Mutating an antibody Fv against a DUF2187 domain-containing protein

The target is a DUF2187 domain-containing protein from an unclassified Enterococcus.

Target sequence: MLREVEIGKEYVCQAIGFNHLVVGTIERVYTNTVMLKVDKYHKTEEKHLMACHFKVLVKYSEVLRESNALTKEQVVSL

Starting Fv, numbered sequentially along each chain: VH: EVQLVQSGAELKKPGESLKISCKASGYTLEYYKIVWVRQMPGEGLEWMGSIVPIVDYIRYSLSFEGRVTFSVDKSTTTAYLQWSSLKVSDSAIYYCARIELFSTGDDIDVPWGQGTLVTVSS VL: DIVMTQSPSSLSASVGDRVTITCRASQSIGNQLNWYQQKPGKAPKVLIYAVSNLASGIPSRFSGSGSGSHFTLTISSLQPEDFATYYCQEDYSGSSSTFGQGTKVEIK

All structures and binding changes described here come from a computational model, and none has been observed experimentally.

1. What happens when the starting design, the running best at the outset, receives VH L101I? This CDR-H3 leucine only grazes target H20, L21, H42 and L78. Prediction: The mutation greatly weakens binding and is not kept. The model cannot place the variant reliably on the target. Isoleucine is the same size but branches closer to the backbone, so shape may matter here more than the light contacts suggest.

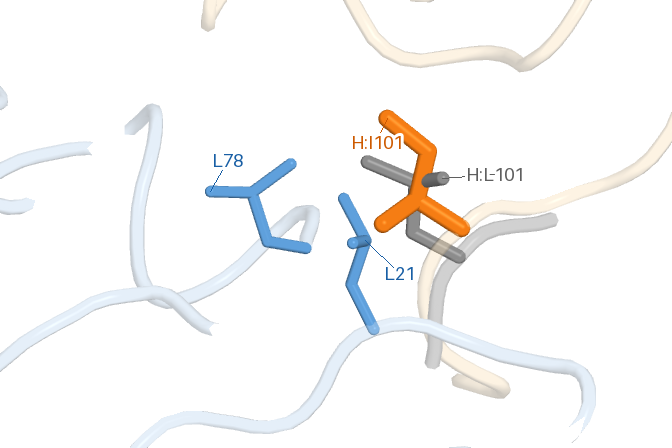
VH L101I beside target L21 and L78, with the old side chain gray, the new one orange and target residues blue. Here and below, any dashes link polar atoms that lie close in one sampled model; the text goes by what most predictions agree on, which may be fewer bonds.

2. How does VH S103I fare? The CDR-H3 serine rests against target H42 and forms a backbone-to-backbone hydrogen bond with target K43. Prediction: Affinity is lower, and serine stays. Isoleucine preserves both interactions and adds packing against K43, but VH E30 loses its hydrogen bond to target Q74 and VH Y31 leaves target S77. The extra bulk may shift the Fv at the expense of CDR-H1.

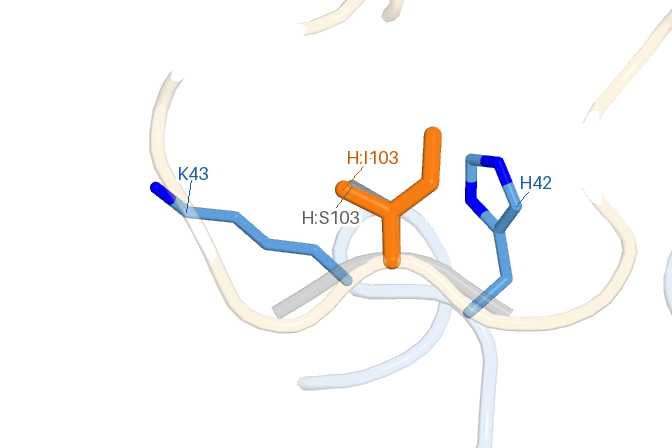
VH S103I with target H42 and K43.

3. What does adding a hydroxyl through VH F102Y do? The CDR-H3 phenylalanine lies against target L21, V22, V23, K40, Y41 and L78. Prediction: The variant is far less likely to bind, by the model, and is dropped. No dependable arrangement of the complex emerges. These largely nonpolar surroundings may offer the hydroxyl neither room nor a hydrogen-bonding partner.

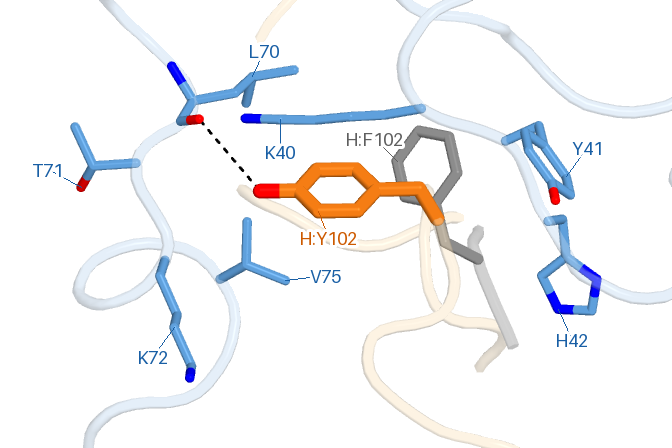
VH F102Y with nearby target residues, including K40, Y41, H42 and L70.

4. What about VH F102A, which removes the ring that contacts the target from L21 through V23 and at K40, Y41 and L78? Prediction: The effect is positive, and this variant becomes the running best. Alanine touches target L78, and its backbone hydrogen-bonds to that of target S77. VH V55 gains a backbone hydrogen bond to target R65. Meanwhile, VH E30 loses its bond to target Q74, VH I54 parts from target L70, and VL A50 from target T44. A small side chain probably lets the loop settle against the target's C-terminal end in a way that aromatic rings obstruct.

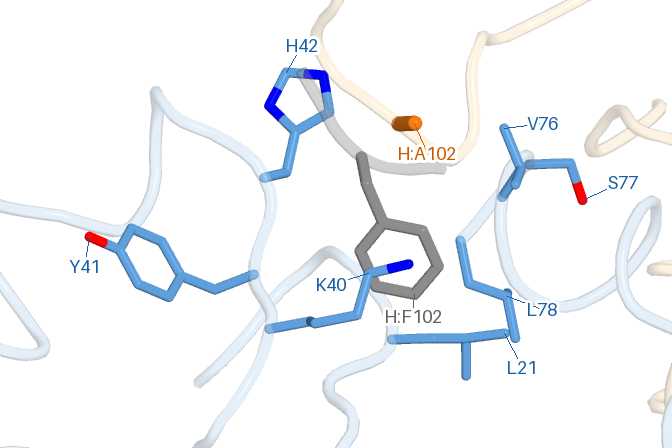
VH F102A with target residues including L21, Y41, S77 and L78.

5. How does the running best respond to VH L101E? With F102A in place, the leucine packs against target L78. Prediction: Binding is sharply diminished, so leucine remains. The variant's position on the target is uncertain. A carboxylate is a poor partner for a leucine side chain, and partly burying its charge is probably costly.

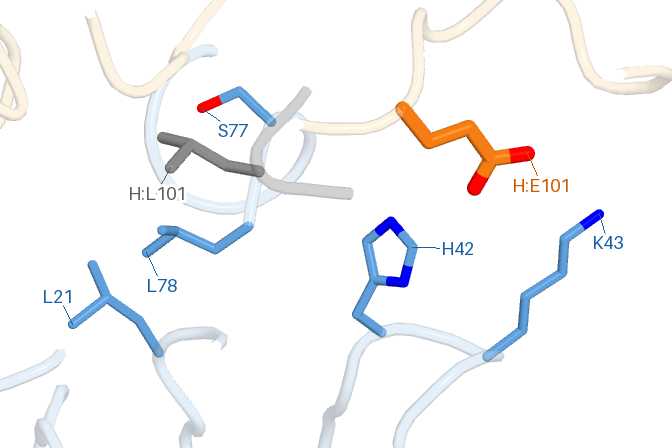
VH L101E laid onto the earlier design's pose, with target L21, H42, K43, S77 and L78.

6. What if VH L101V puts a shorter hydrophobic residue in place of the leucine touching target L78? Prediction: Affinity is much lower, and the mutation is discarded. The model again finds no convincing fit. Valine shares isoleucine's early branching and has less reach than leucine, which suggests that being hydrophobic is not enough at this position.

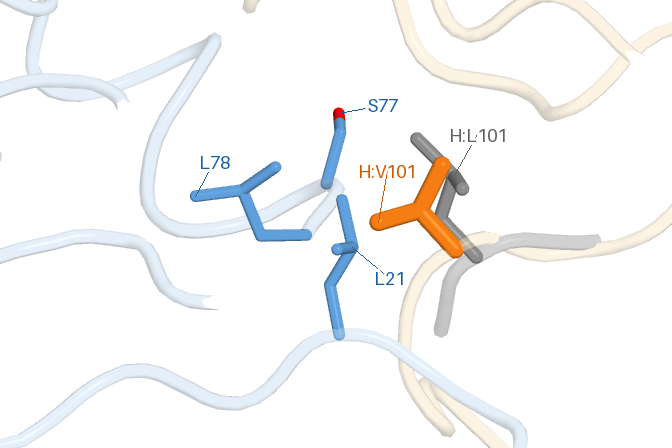
VH L101V with target L21, S77 and L78.

7. What is the effect of VL S93V? This CDR-L3 serine sits at the edge of the interface, just brushing target F18 and N19. Prediction: The effect is strongly negative, and serine is retained. The Fv has no well-defined placement. Such faint contacts do not explain the result, though the loop may need a small polar residue to hold its shape.

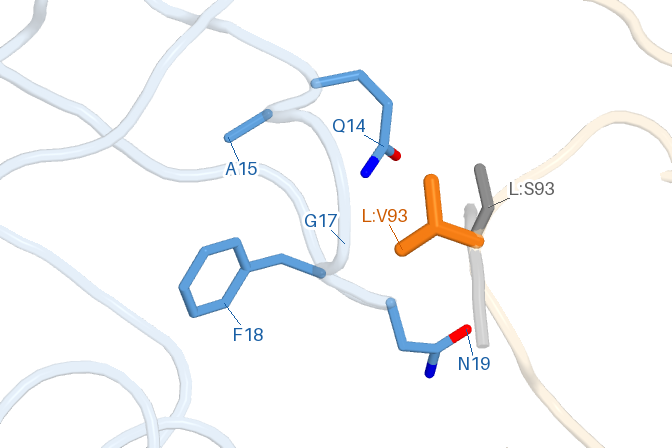
VL S93V with target Q14, A15, G17, F18 and N19.

8. How does VH Y57L change things? The CDR-H2 tyrosine lies across target Q14, E62 and L64 and hydrogen-bonds to E62. Prediction: The change weakens binding severely and is set aside. The modelled complex is too uncertain to read contacts from. Leucine offers neither a flat ring nor a hydroxyl, so it probably cannot serve this mixed polar and nonpolar patch.

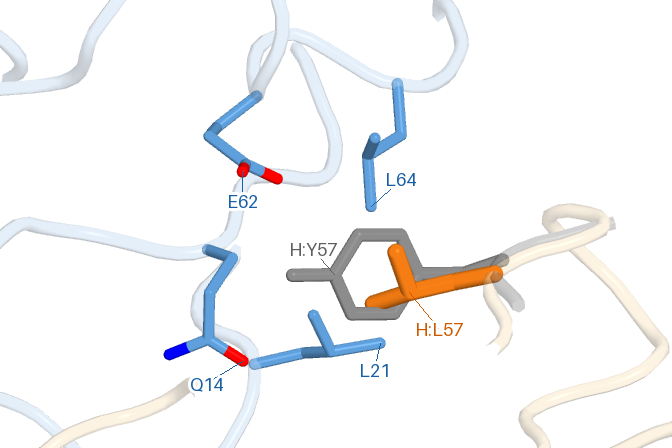
VH Y57L with target Q14, L21, E62 and L64.

9. What follows from VL Y92S? This CDR-L3 tyrosine rests on target G17. Prediction: The mutation strengthens binding and joins VH F102A in the running best. Serine makes only glancing contact with target G17, F18 and N19, while VL A50 regains its packing against target T44. Removing the ring may let VL sit more comfortably against the target.

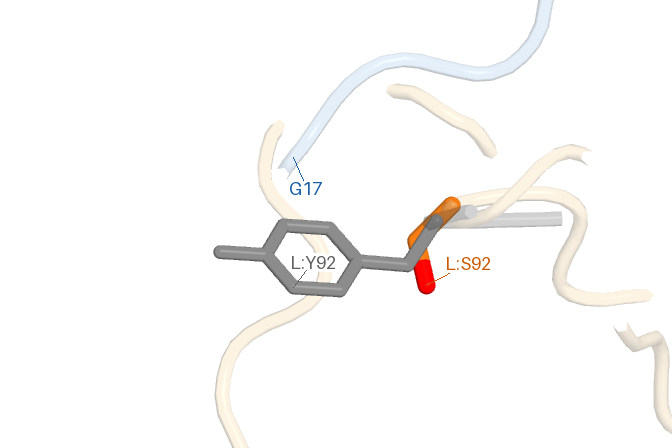
VL Y92S with target G17.

10. What does VH L101E do now that VL Y92S is present? The leucine still contacts target L78. Prediction: Affinity is again far lower, and the running best is unchanged. As before, the model cannot settle on a binding position. The change in VL apparently does nothing to make a charge acceptable at this hydrophobic contact.

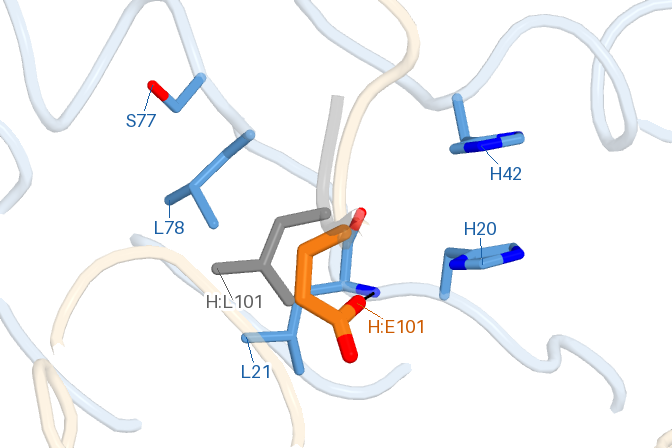
VH L101E with target H20, L21, H42, S77 and L78.

11. How does VL S93H compare with the serine, which still only skims target F18 and N19? Prediction: By the model, the variant is less likely to bind, and it is not adopted. Histidine touches the same residues just as lightly, and VL A50 loses contact with target T44. Both replacements tried here are larger than serine, so size may matter, although the penalty is milder than with valine.

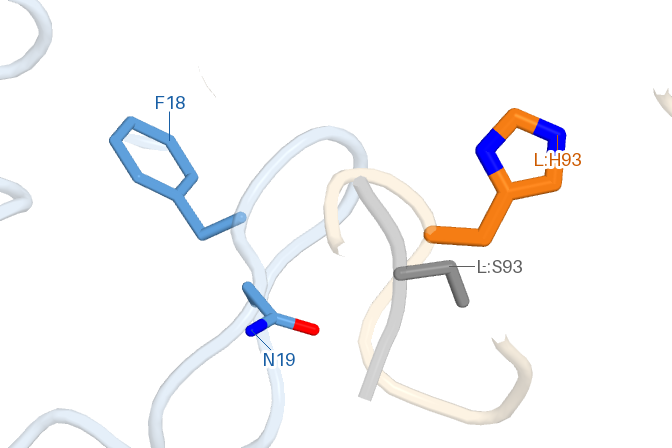
VL S93H with target F18 and N19.

12. What happens with VL G94R? The backbone of this CDR-L3 glycine hydrogen-bonds to the backbone of target F18. Prediction: Binding is greatly diminished, and glycine stays. No trustworthy complex is obtained. Glycine allows close approach and backbone angles that other residues resist, and the bond to F18 may rely on either property.

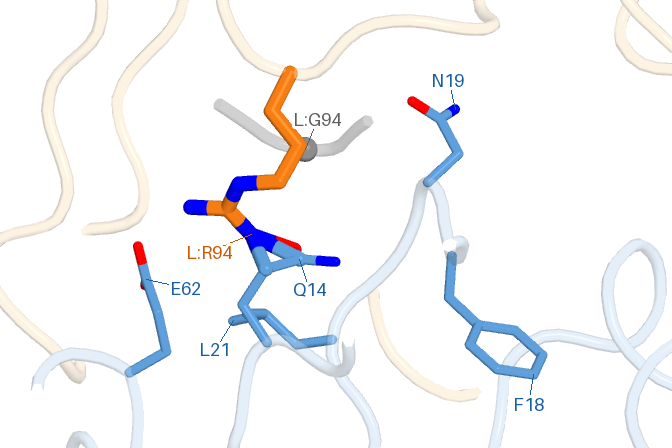
VL G94R with target Q14, F18, N19, L21 and E62.

13. What does VH I54A do? This CDR-H2 isoleucine nestles against target Q74 and L78, and its backbone hydrogen-bonds to target R65. Prediction: The mutation has a large negative effect and is rejected. Where the variant would sit is unclear. Alanine could in principle keep the backbone bond, so the likelier cause is lost side-chain packing.

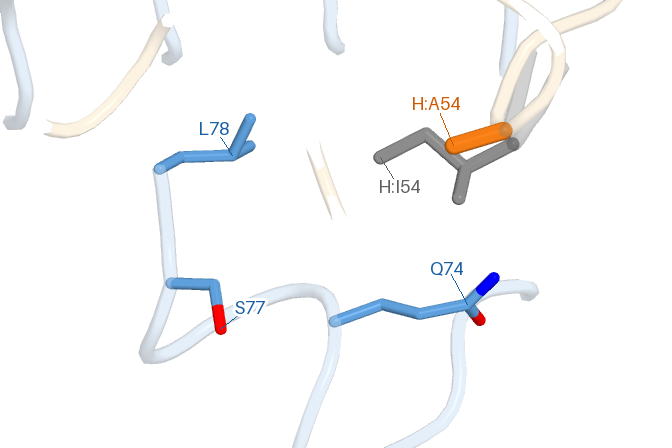
VH I54A with target Q74, S77 and L78.

14. How does VH V52W fare? The CDR-H2 valine makes a hydrophobic contact with target L21. Prediction: Affinity falls steeply, so valine is kept. The model gives no reliable picture of the bound Fv. Tryptophan is also hydrophobic, but its double ring is probably too large for the space beside L21.

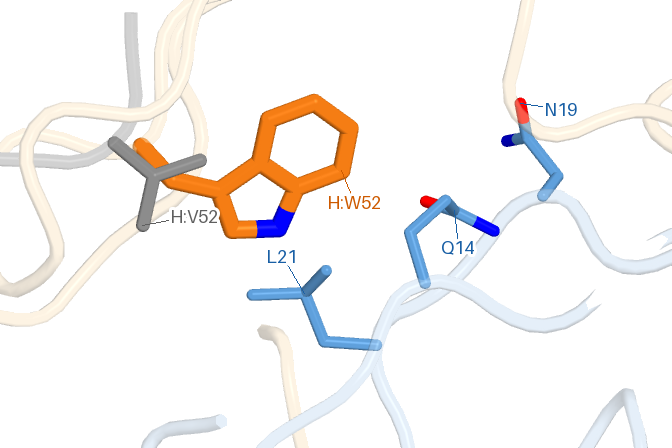
VH V52W with target Q14, N19 and L21.

15. What comes of VH K33R, which keeps the positive charge of a CDR-H1 lysine that hardly reaches target N19? Prediction: The variant is much less likely to bind, by the model, and is not carried forward. Arginine does form hydrogen bonds to target Q14 and the backbone of target N19, but VH S103 loses its packing against target K43. The contacts do not account for so large a drop, and they show that added hydrogen bonds need not improve a design.

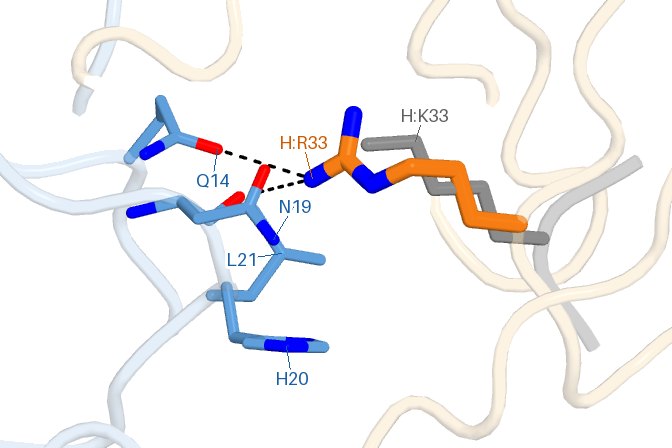
VH K33R with target Q14, N19, H20 and L21.

16. What is the effect of lengthening an acidic side chain with VH D106E? In the running best, this CDR-H3 aspartate hydrogen-bonds through its backbone to target K43. Prediction: Affinity is essentially unchanged, and aspartate stays. Glutamate has only marginal contact with K43. The backbone bond therefore seems to contribute little, or its loss is offset in a way the contacts do not reveal.

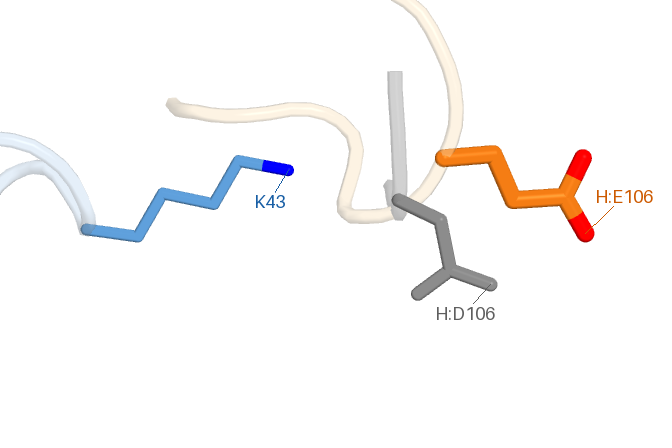
VH D106E with target K43.

17. What about VH Y57K? The tyrosine still covers target Q14, E62 and L64 and hydrogen-bonds to E62. Prediction: Binding is weakened drastically, and the mutation is dropped. The model cannot position this variant with any certainty. Lysine could in principle pair with the acidic E62, but like leucine it lacks the ring and hydroxyl, which points to a need for tyrosine's combination of packing and hydrogen bonding.

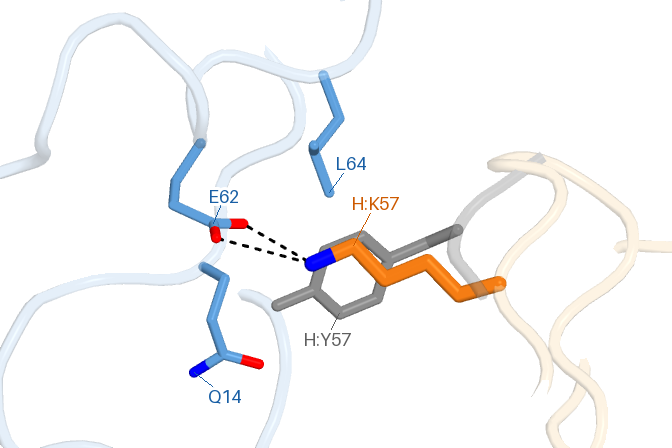
VH Y57K with target Q14, E62 and L64.

18. What does VL D91A do? This CDR-L3 aspartate lies against target N19 and hydrogen-bonds to it. Prediction: The mutation boosts binding and enters the running best. Alanine scarcely touches N19, but VL Q32 now hydrogen-bonds to that residue, while VH Y31 loses a hydrogen bond to target E73. Neutral glutamine may satisfy N19 without the cost of partly burying a charge.

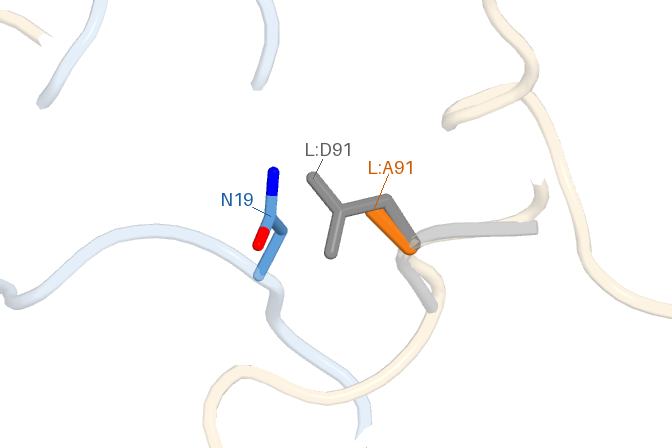
VL D91A with target N19.

The best design overall carries VH F102A, VL Y92S and VL D91A. Its predicted affinity is far higher than that of the starting design, and its interface is modelled with confidence.

Final sequence: VH: EVQLVQSGAELKKPGESLKISCKASGYTLEYYKIVWVRQMPGEGLEWMGSIVPIVDYIRYSLSFEGRVTFSVDKSTTTAYLQWSSLKVSDSAIYYCARIELASTGDDIDVPWGQGTLVTVSS VL: DIVMTQSPSSLSASVGDRVTITCRASQSIGNQLNWYQQKPGKAPKVLIYAVSNLASGIPSRFSGSGSGSHFTLTISSLQPEDFATYYCQEASSGSSSTFGQGTKVEIK

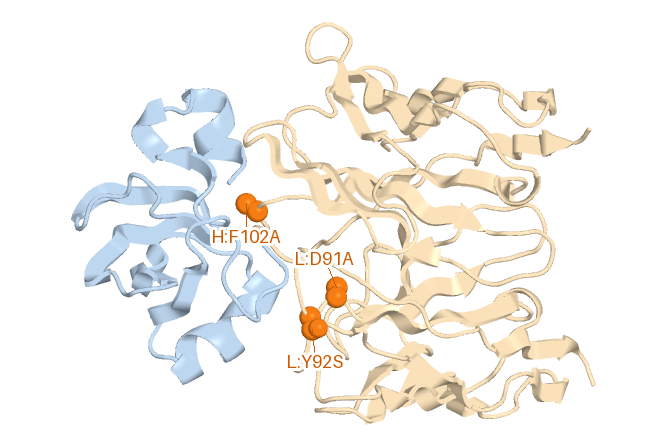
The whole final complex, with the target pale blue, the Fv pale orange and the side chains that differ from the start as orange spheres.

What does this target want from a binder? The predictions favor closely fitted hydrophobic residues around target L78: isoleucine at VH 54, leucine at VH 101 and a small alanine at VH 102, whose backbone bonds to target S77. They favor tyrosine at VH 57 over target Q14, E62 and L64. Nearby, VH D56 and VH R59 form salt bridges with target R65 and E62, respectively, although neither was varied.

Along target G17 to N19, the predictions favor a CDR-L3 of small residues: VL A91, S92, S93 and G94, the last bonding to the backbone of target F18. VL Q32 supplies hydrogen bonds to target N19, T44 and E45, while VH S103 sits against target H42 and K43. Either acidic residue is tolerated at VH 106.

The changes to avoid, by the model, are charge or branching near the backbone at VH 101, an aromatic ring at VH 102, trimming VH I54, replacing VH Y57 with leucine or lysine, and adding bulk at VH 33, 52 or 103 or at VL 93 or 94.